Q: The target is a bacterial protein of the low molecular weight phosphatase family.

Target sequence: MKTVLFLCTGNYYRSRYAEILFNAKAVEMGLEWNAVSRGLAPDPRNPGPMFRDTMKALQKQGISVENHLRLPMKVTEADFESNDHVVAVKEAEHRPMILRNFPQWLDQVEFWHVHDLDCCGPDEAFPHLDREVAALLLRLNDAIREPST

Starting binder sequence: MEYSDEEILRAVAMLAFEYELKDVPADEAEEKLSEFVKEKFGISFDEYIEKKADWIENGGKYIR

Modelled complex:
Amino acid sequence: MKTVLFLCTGNYYRSRYAEILFNAKAVEMGLEWNAVSRGLAPDPRNPGPMFRDTMKALQKQGISVENHLRLPMKVTEADFESNDHVVAVKEAEHRPMILRNFPQWLDQVEFWHVHDLDCCGPDEAFPHLDREVAALLLRLNDAIREPST
Amino acid sequence: MEYSDEEILRAVAMLAFEYELKDVPADEAEEKLSEFVKEKFGISFDEYIEKKADWIENGGKYIR
């Protein structure tokens, strides 16, 4: 079982959405990949374990959220070491944070450009994440079918 | 009976999760969570937030 690590700042909104969506779709596809998520700087004052709009968007896709109850988790060096692929959801926001705290891993991170609530609402972020997660799943599925490398 | 930090955090997180699912307004949910924390565990909401911050930084385990 290979693993993807999704990163955002809070591990409350974007990375939780990506993690849960990825895992649901990987099961549907029979893909031998799993996702986890972490935050580069979680805020303990965020209400609940997960953003309500994240829960609603997943429920609209028929994905149960009750099995994903946990507090946000701050990323550690071990998380980079134990995951086969690392994605940070917004380069402009996350590249400086990773450079500061995890510079040896920076060149191994795939960056997306999914805006936080400070720029856009969930109505733009979730469709963007849907497209990025789907594209990633297809790439990982194709890599499994290439046994010579 | 004394409660561990993990027991406190799990109980509050489950209630907060329920409020999110029921679309309880954030200010109302915070007030209810503060009352719950004080009544059930005898600590202030600020003390709860400090425990949560420490857990997020150092504990990081699944609640369920």

A: All structures and binding effects here are computed predictions, not measurements.

Q: The first mutant swaps two binder residues, L21H in helix 1 and D46Q in helix 3. Neither has defined contacts, since the starting design has no reliable pose. Should I expect binding to hold or change?

A: Expect a change for the worse. The pose remains uncertain, so contacts cannot explain the decline.

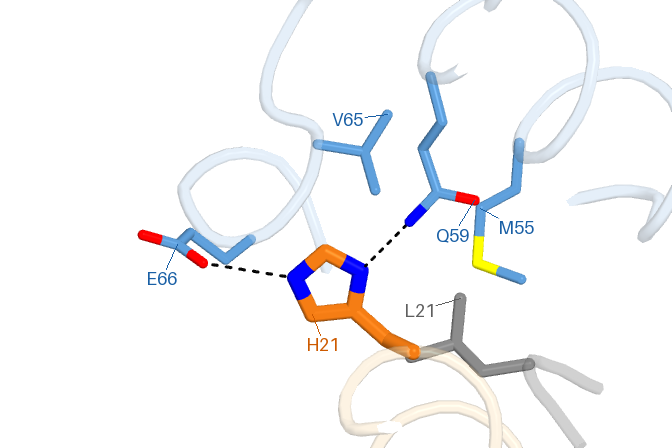
L21H near target Met55, Gln59, Val65 and Glu66, with the old side chain gray, the new one orange and target residues blue. Throughout, dashed lines are the polar contacts of just the one model drawn; a bond that most other predictions lack is treated as absent in the text.

Q: With L21V at that same unplaced leucine, is the binder stronger or weaker than the running best, still the starting design?

A: Neither; predicted binding is about equal. The smaller, branched side chain brings no settled pose, and Leu21 stays.

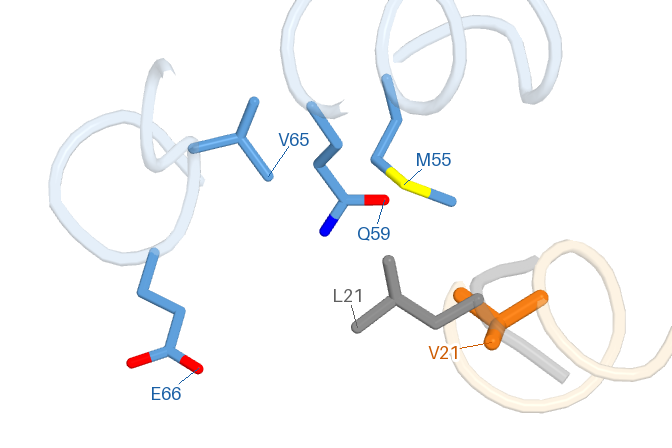
L21V near target Met55, Gln59, Val65 and Glu66.

Q: Binder Ile56, in helix 3, also has no defined partner. Is I56W likely to hurt?

A: Yes, it is predicted to. Tryptophan adds considerable bulk, but without a dependable pose the cause is unclear.

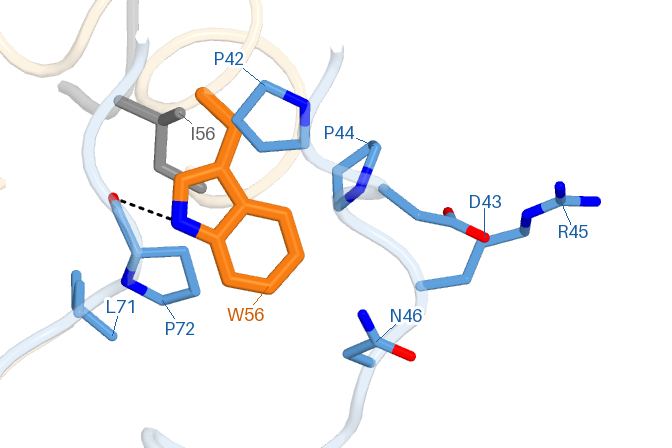
I56W near target Pro42, Pro44, Leu71 and Pro72.

Q: Does L21F, replacing the unplaced Leu21 with an aromatic ring, raise, lower or preserve binding?

A: It roughly preserves predicted binding. The binder still finds no clear position, and the starting design remains the running best.

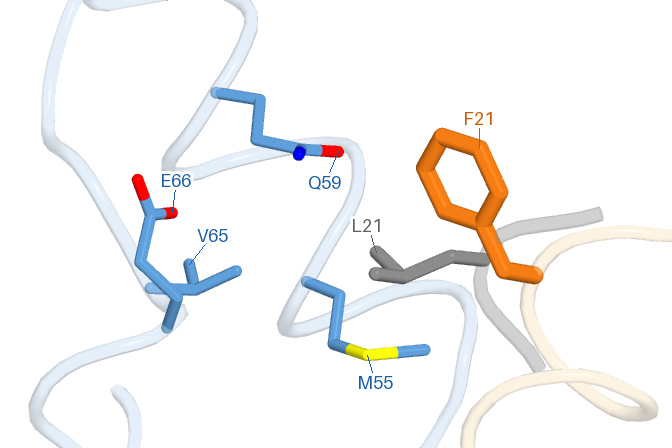
L21F near target Met55, Gln59, Val65 and Glu66.

Q: Binder Glu20, in helix 1, has no assigned contacts either. Should I expect E20Q to change anything?

A: Yes, for the better in the model, making this the running best. A pose emerges, with Gln20 hydrogen bonding to target Tyr12 and resting against target Arg52. Glutamine drops the negative charge and can donate hydrogen bonds as well as accept them, which may suit this spot.

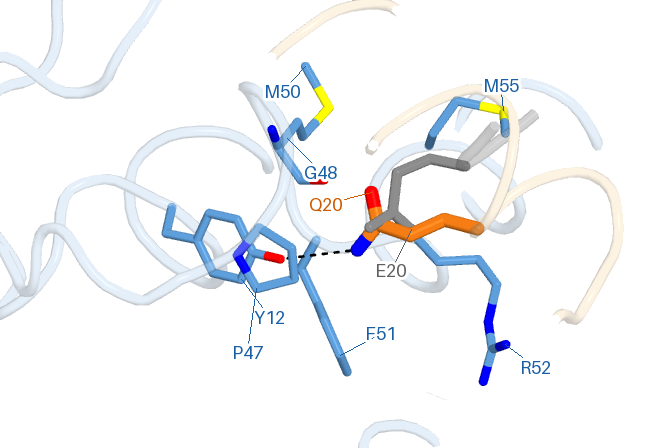
E20Q near target Tyr12, Met50, Arg52 and Met55.

Q: Binder Leu21 now lies against target Met55. Is L21F stronger or weaker on this background?

A: Weaker, by prediction, and the pose becomes uncertain. The rigid ring may fit poorly beside Met55, a cost perhaps hidden earlier when there was no pose to lose.

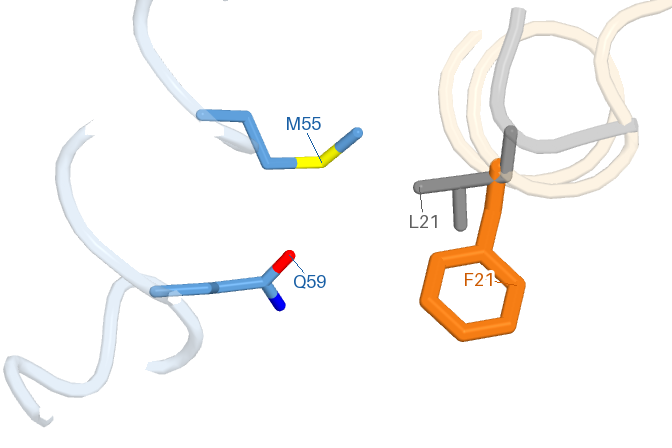
L21F near target Met55 and Gln59.

Q: Binder Leu9, in helix 1, contacts target Leu71, while Phe45, in helix 3, grazes target Arg45. Are L9D and F45M together likely to hurt?

A: Yes, predicted binding falls, and no reliable pose survives. Aspartate is a poor partner for leucine, and losing phenylalanine might loosen the binder's fold, but either swap could be responsible.

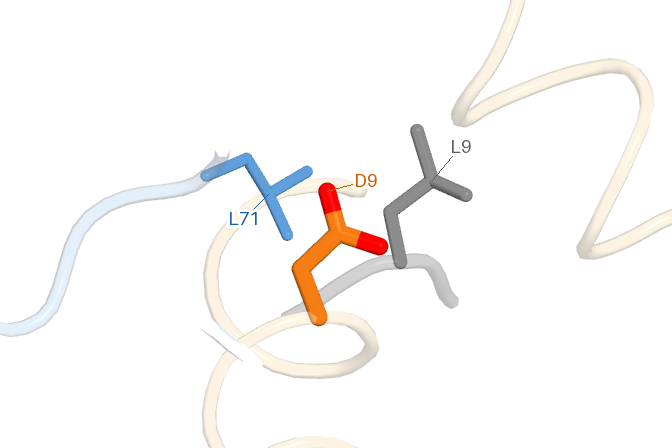
L9D near target Leu71.

Q: Binder Ile56 sits against target Pro42, Pro44 and Pro72; Arg64, at the binder's tail, has no steady partner. Do I56F and R64L raise, lower or preserve binding?

A: They raise predicted binding, and both enter the running best. Phe56 meets the same prolines, and Leu64 still lacks a steady contact. Binder Ile63 takes over from Trp55 against target Leu71. Aromatic rings often stack well on proline, a plausible explanation, though the swaps are not tested separately.

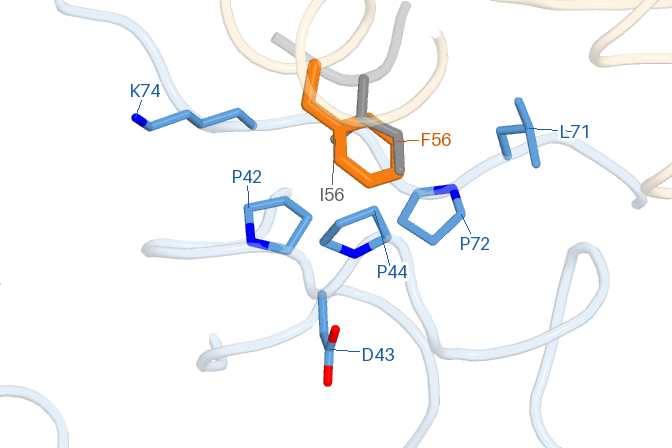
I56F near target Pro42, Pro44 and Pro72.

Q: Binder Lys52, in helix 3, leans on target Pro44 and hydrogen bonds to the backbone of Pro44 and Asn46. Tyr62, in the binder's tail, lies against target Arg70. What should I expect from K52E with Y62R?

A: A large change for the worse in predicted binding, with no trustworthy pose. Glutamate cannot donate hydrogen bonds to backbone carbonyls as lysine can, and the new arginine may repel target Arg70. Either could contribute.

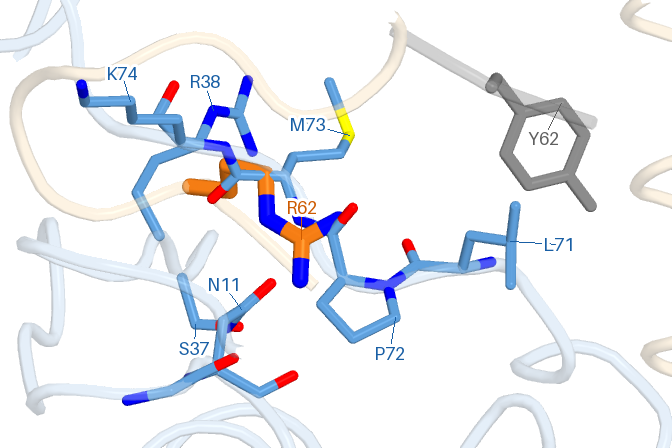
Y62R, laid onto the earlier design's pose, near target Arg38, Leu71, Pro72, Met73 and Lys74.

Q: Binder Ala53, in helix 3, touches target Pro44. Is A53K stronger or weaker than the running best?

A: It is modelled as weaker. Lys53 still touches Pro44, and binder Leu64 reaches target Pro49, but the salt bridge from binder Asp23 to target Lys56 disappears. The longer side chain may nudge the binder out of position.

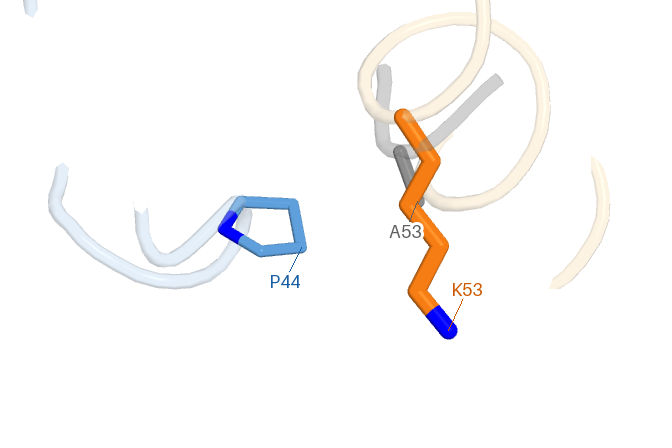
A53K near target Pro44.

Q: Is A53I, at that same Pro44 contact, likely to hurt when paired with W55F, where binder Trp55 only brushes target Leu71?

A: Yes, predicted binding drops sharply and the pose is no longer dependable. Alongside A53K, this suggests position 53 has little spare room, although W55F may contribute too.

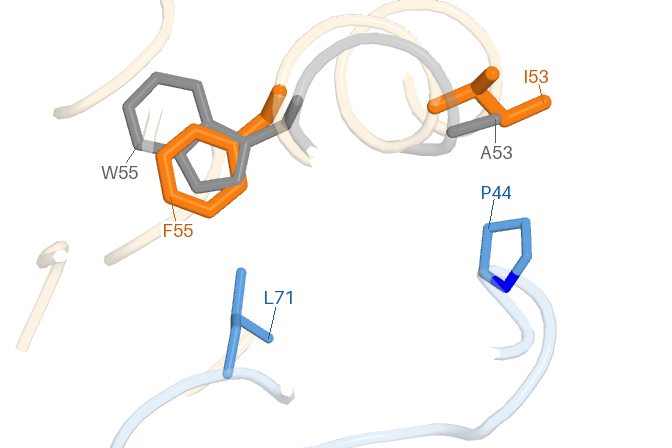
A53I and W55F near target Pro44 and Leu71.

Q: Binder Gln20 hydrogen bonds to target Tyr12, and Phe56 covers the three prolines. Does reverting both, with Q20E and F56I, raise, lower or preserve binding?

A: It lowers predicted binding. Glu20 rests on target Arg52 without the Tyr12 bond, and binder Ala16 leaves target Pro47. Ile56 keeps the prolines and adds a backbone hydrogen bond with target Lys74, while binder Trp55 and Leu64 reach target Leu71 and Leu69, respectively. Those gains apparently fall short, and R64L alone does not sustain the improvement.

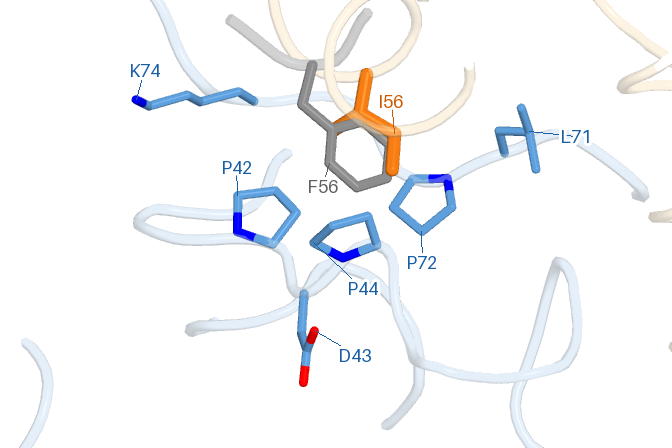
F56I near target Pro42, Pro44, Pro72 and Lys74.

Q: Binder Glu57, in helix 3, lies along target Lys74 and forms a salt bridge with it; Ile63, in the tail, contacts target Leu71. Should I expect E57D with I63Y to leave binding intact?

A: No, expect it to worsen. The shorter Asp57 keeps the salt bridge but loses the packing, and Tyr63 only skims target Leu69 and Arg70. Binder Gln20 gains a hydrogen bond to the backbone of target Arg52, and Leu64 reaches target Leu69, but these seem not to offset the lost packing.

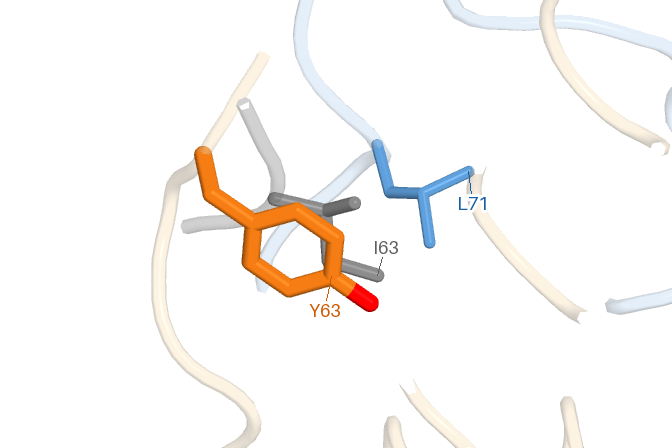
I63Y near target Leu71.

Q: Binder Phe17, in helix 1, nestles against target Pro49, Met55 and Leu69, and Tyr62 against target Arg70. Do F17Y and Y62L make a stronger or weaker binder?

A: A much stronger one in the prediction, and it becomes the running best. Tyr17 keeps the same partners. Leu62 replaces binder Ile63 against target Leu71 and forms a backbone-to-backbone hydrogen bond with that leucine. Binder Leu64 makes a similar bond with target Leu69 and touches Pro49, while Gln20 meets target Met55. The tail appears better seated along the target loop, though neither swap can take sole credit.

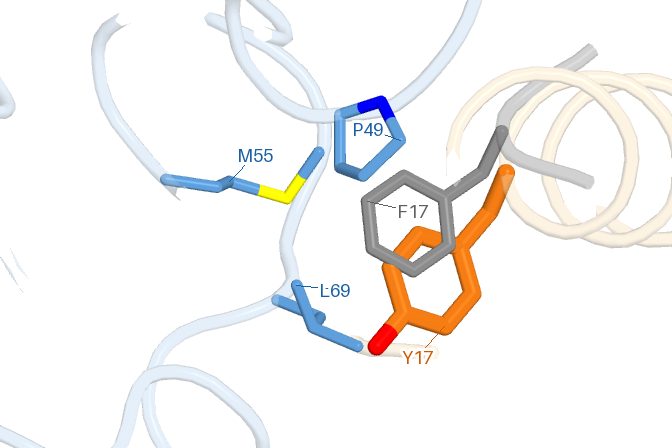
F17Y near target Pro49, Met55 and Leu69.

Q: Binder Leu33, in helix 2, scarcely reaches target Pro47. Is L33M likely to hurt?

A: No, predicted binding stays about the same. Met33 makes fuller contact with Pro47, but that seems to add little, and Leu33 is kept.

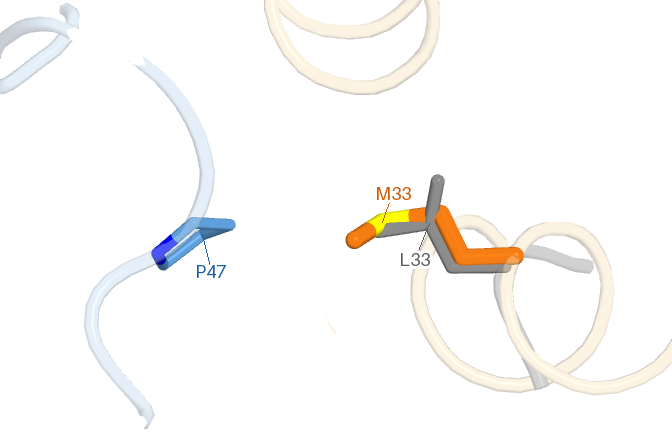
L33M near target Pro47.

Q: Binder Ala16, in helix 1, sits on target Pro47. Does A16M raise, lower or preserve binding?

A: It lowers it in the model. Met16 touches both Pro47 and Gly48, but binder Lys52 loses a contact with target Leu71. The extra bulk may push apart surfaces that alanine lets close.

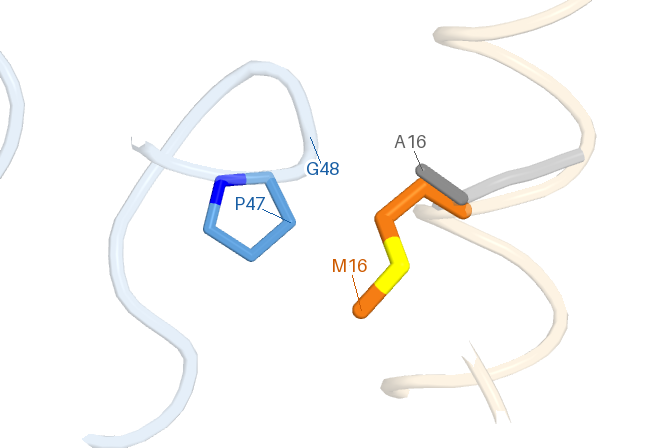
A16M near target Pro47 and Gly48.

Q: Binder Leu9 now only grazes target Leu71. Should I expect L9V to change binding?

A: Yes, for the worse, as predicted. Val9 also grazes Leu71; binder Ala13 gains contact with that residue and Lys52 loses it. The contacts offer little explanation, though valine is generally less at home in a helix than leucine.

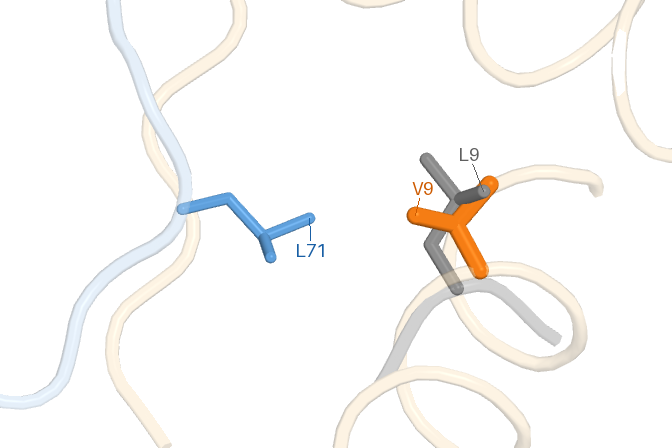
L9V near target Leu71.

Q: Binder Phe56 contacts target Pro42, Pro44, Leu71 and Pro72. Is F56Y stronger or weaker than the running best?

A: Neither; it is predicted to bind about equally, so Phe56 stays. Tyr56 keeps those partners, and binder Ala13 reaches target Leu71. The ring probably does the work, with the hydroxyl merely tolerated.

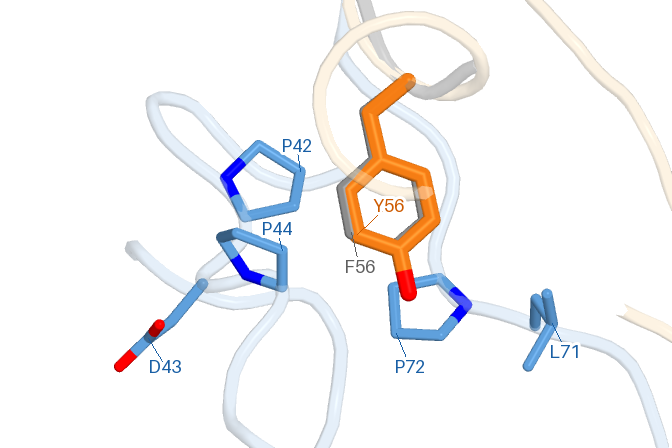
F56Y near target Pro42, Pro44, Leu71 and Pro72.

Q: Which design is best overall?

A: The one carrying F17Y, E20Q, I56F, Y62L and R64L. It has a confidently modelled interface and is predicted to bind far better than the start.

Final binder sequence: MEYSDEEILRAVAMLAYEYQLKDVPADEAEEKLSEFVKEKFGISFDEYIEKKADWFENGGKLIL

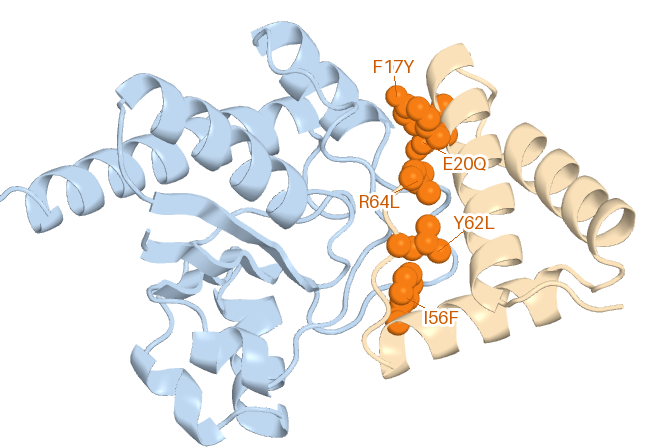
The final complex, with the target pale blue, the binder pale orange and side chains that differ from the start as orange spheres.

Q: What does this target want from a binder?

A: The predictions favor nonpolar cover for its proline-rich loops. That means phenylalanine or tyrosine at binder position 56 against target Pro42, Pro44, Leu71 and Pro72, and an aromatic ring at 17 against target Pro49, Met55 and Leu69. In the best design, leucines at 62 and 64 lie along target Leu71 and Leu69 and pair with their backbone. Small alanines at 16 and 53 suit the close approach to target Pro47 and Pro44.

Among polar contacts, the models favor glutamine at 20, which ends up hydrogen bonded to the backbone of target Met50. They also retain binder Lys52 for the backbone of target Pro44 and Asn46, Asp23 for salt bridges with target Arg52 and Lys56, and Glu57 for one with target Lys74.

The predictions argue against larger side chains at 16 and 53, phenylalanine at 21, valine at 9 and glutamate at 20. Aspartate at 9, glutamate at 52 and arginine at 62 are also suspect, though each appears only alongside another swap.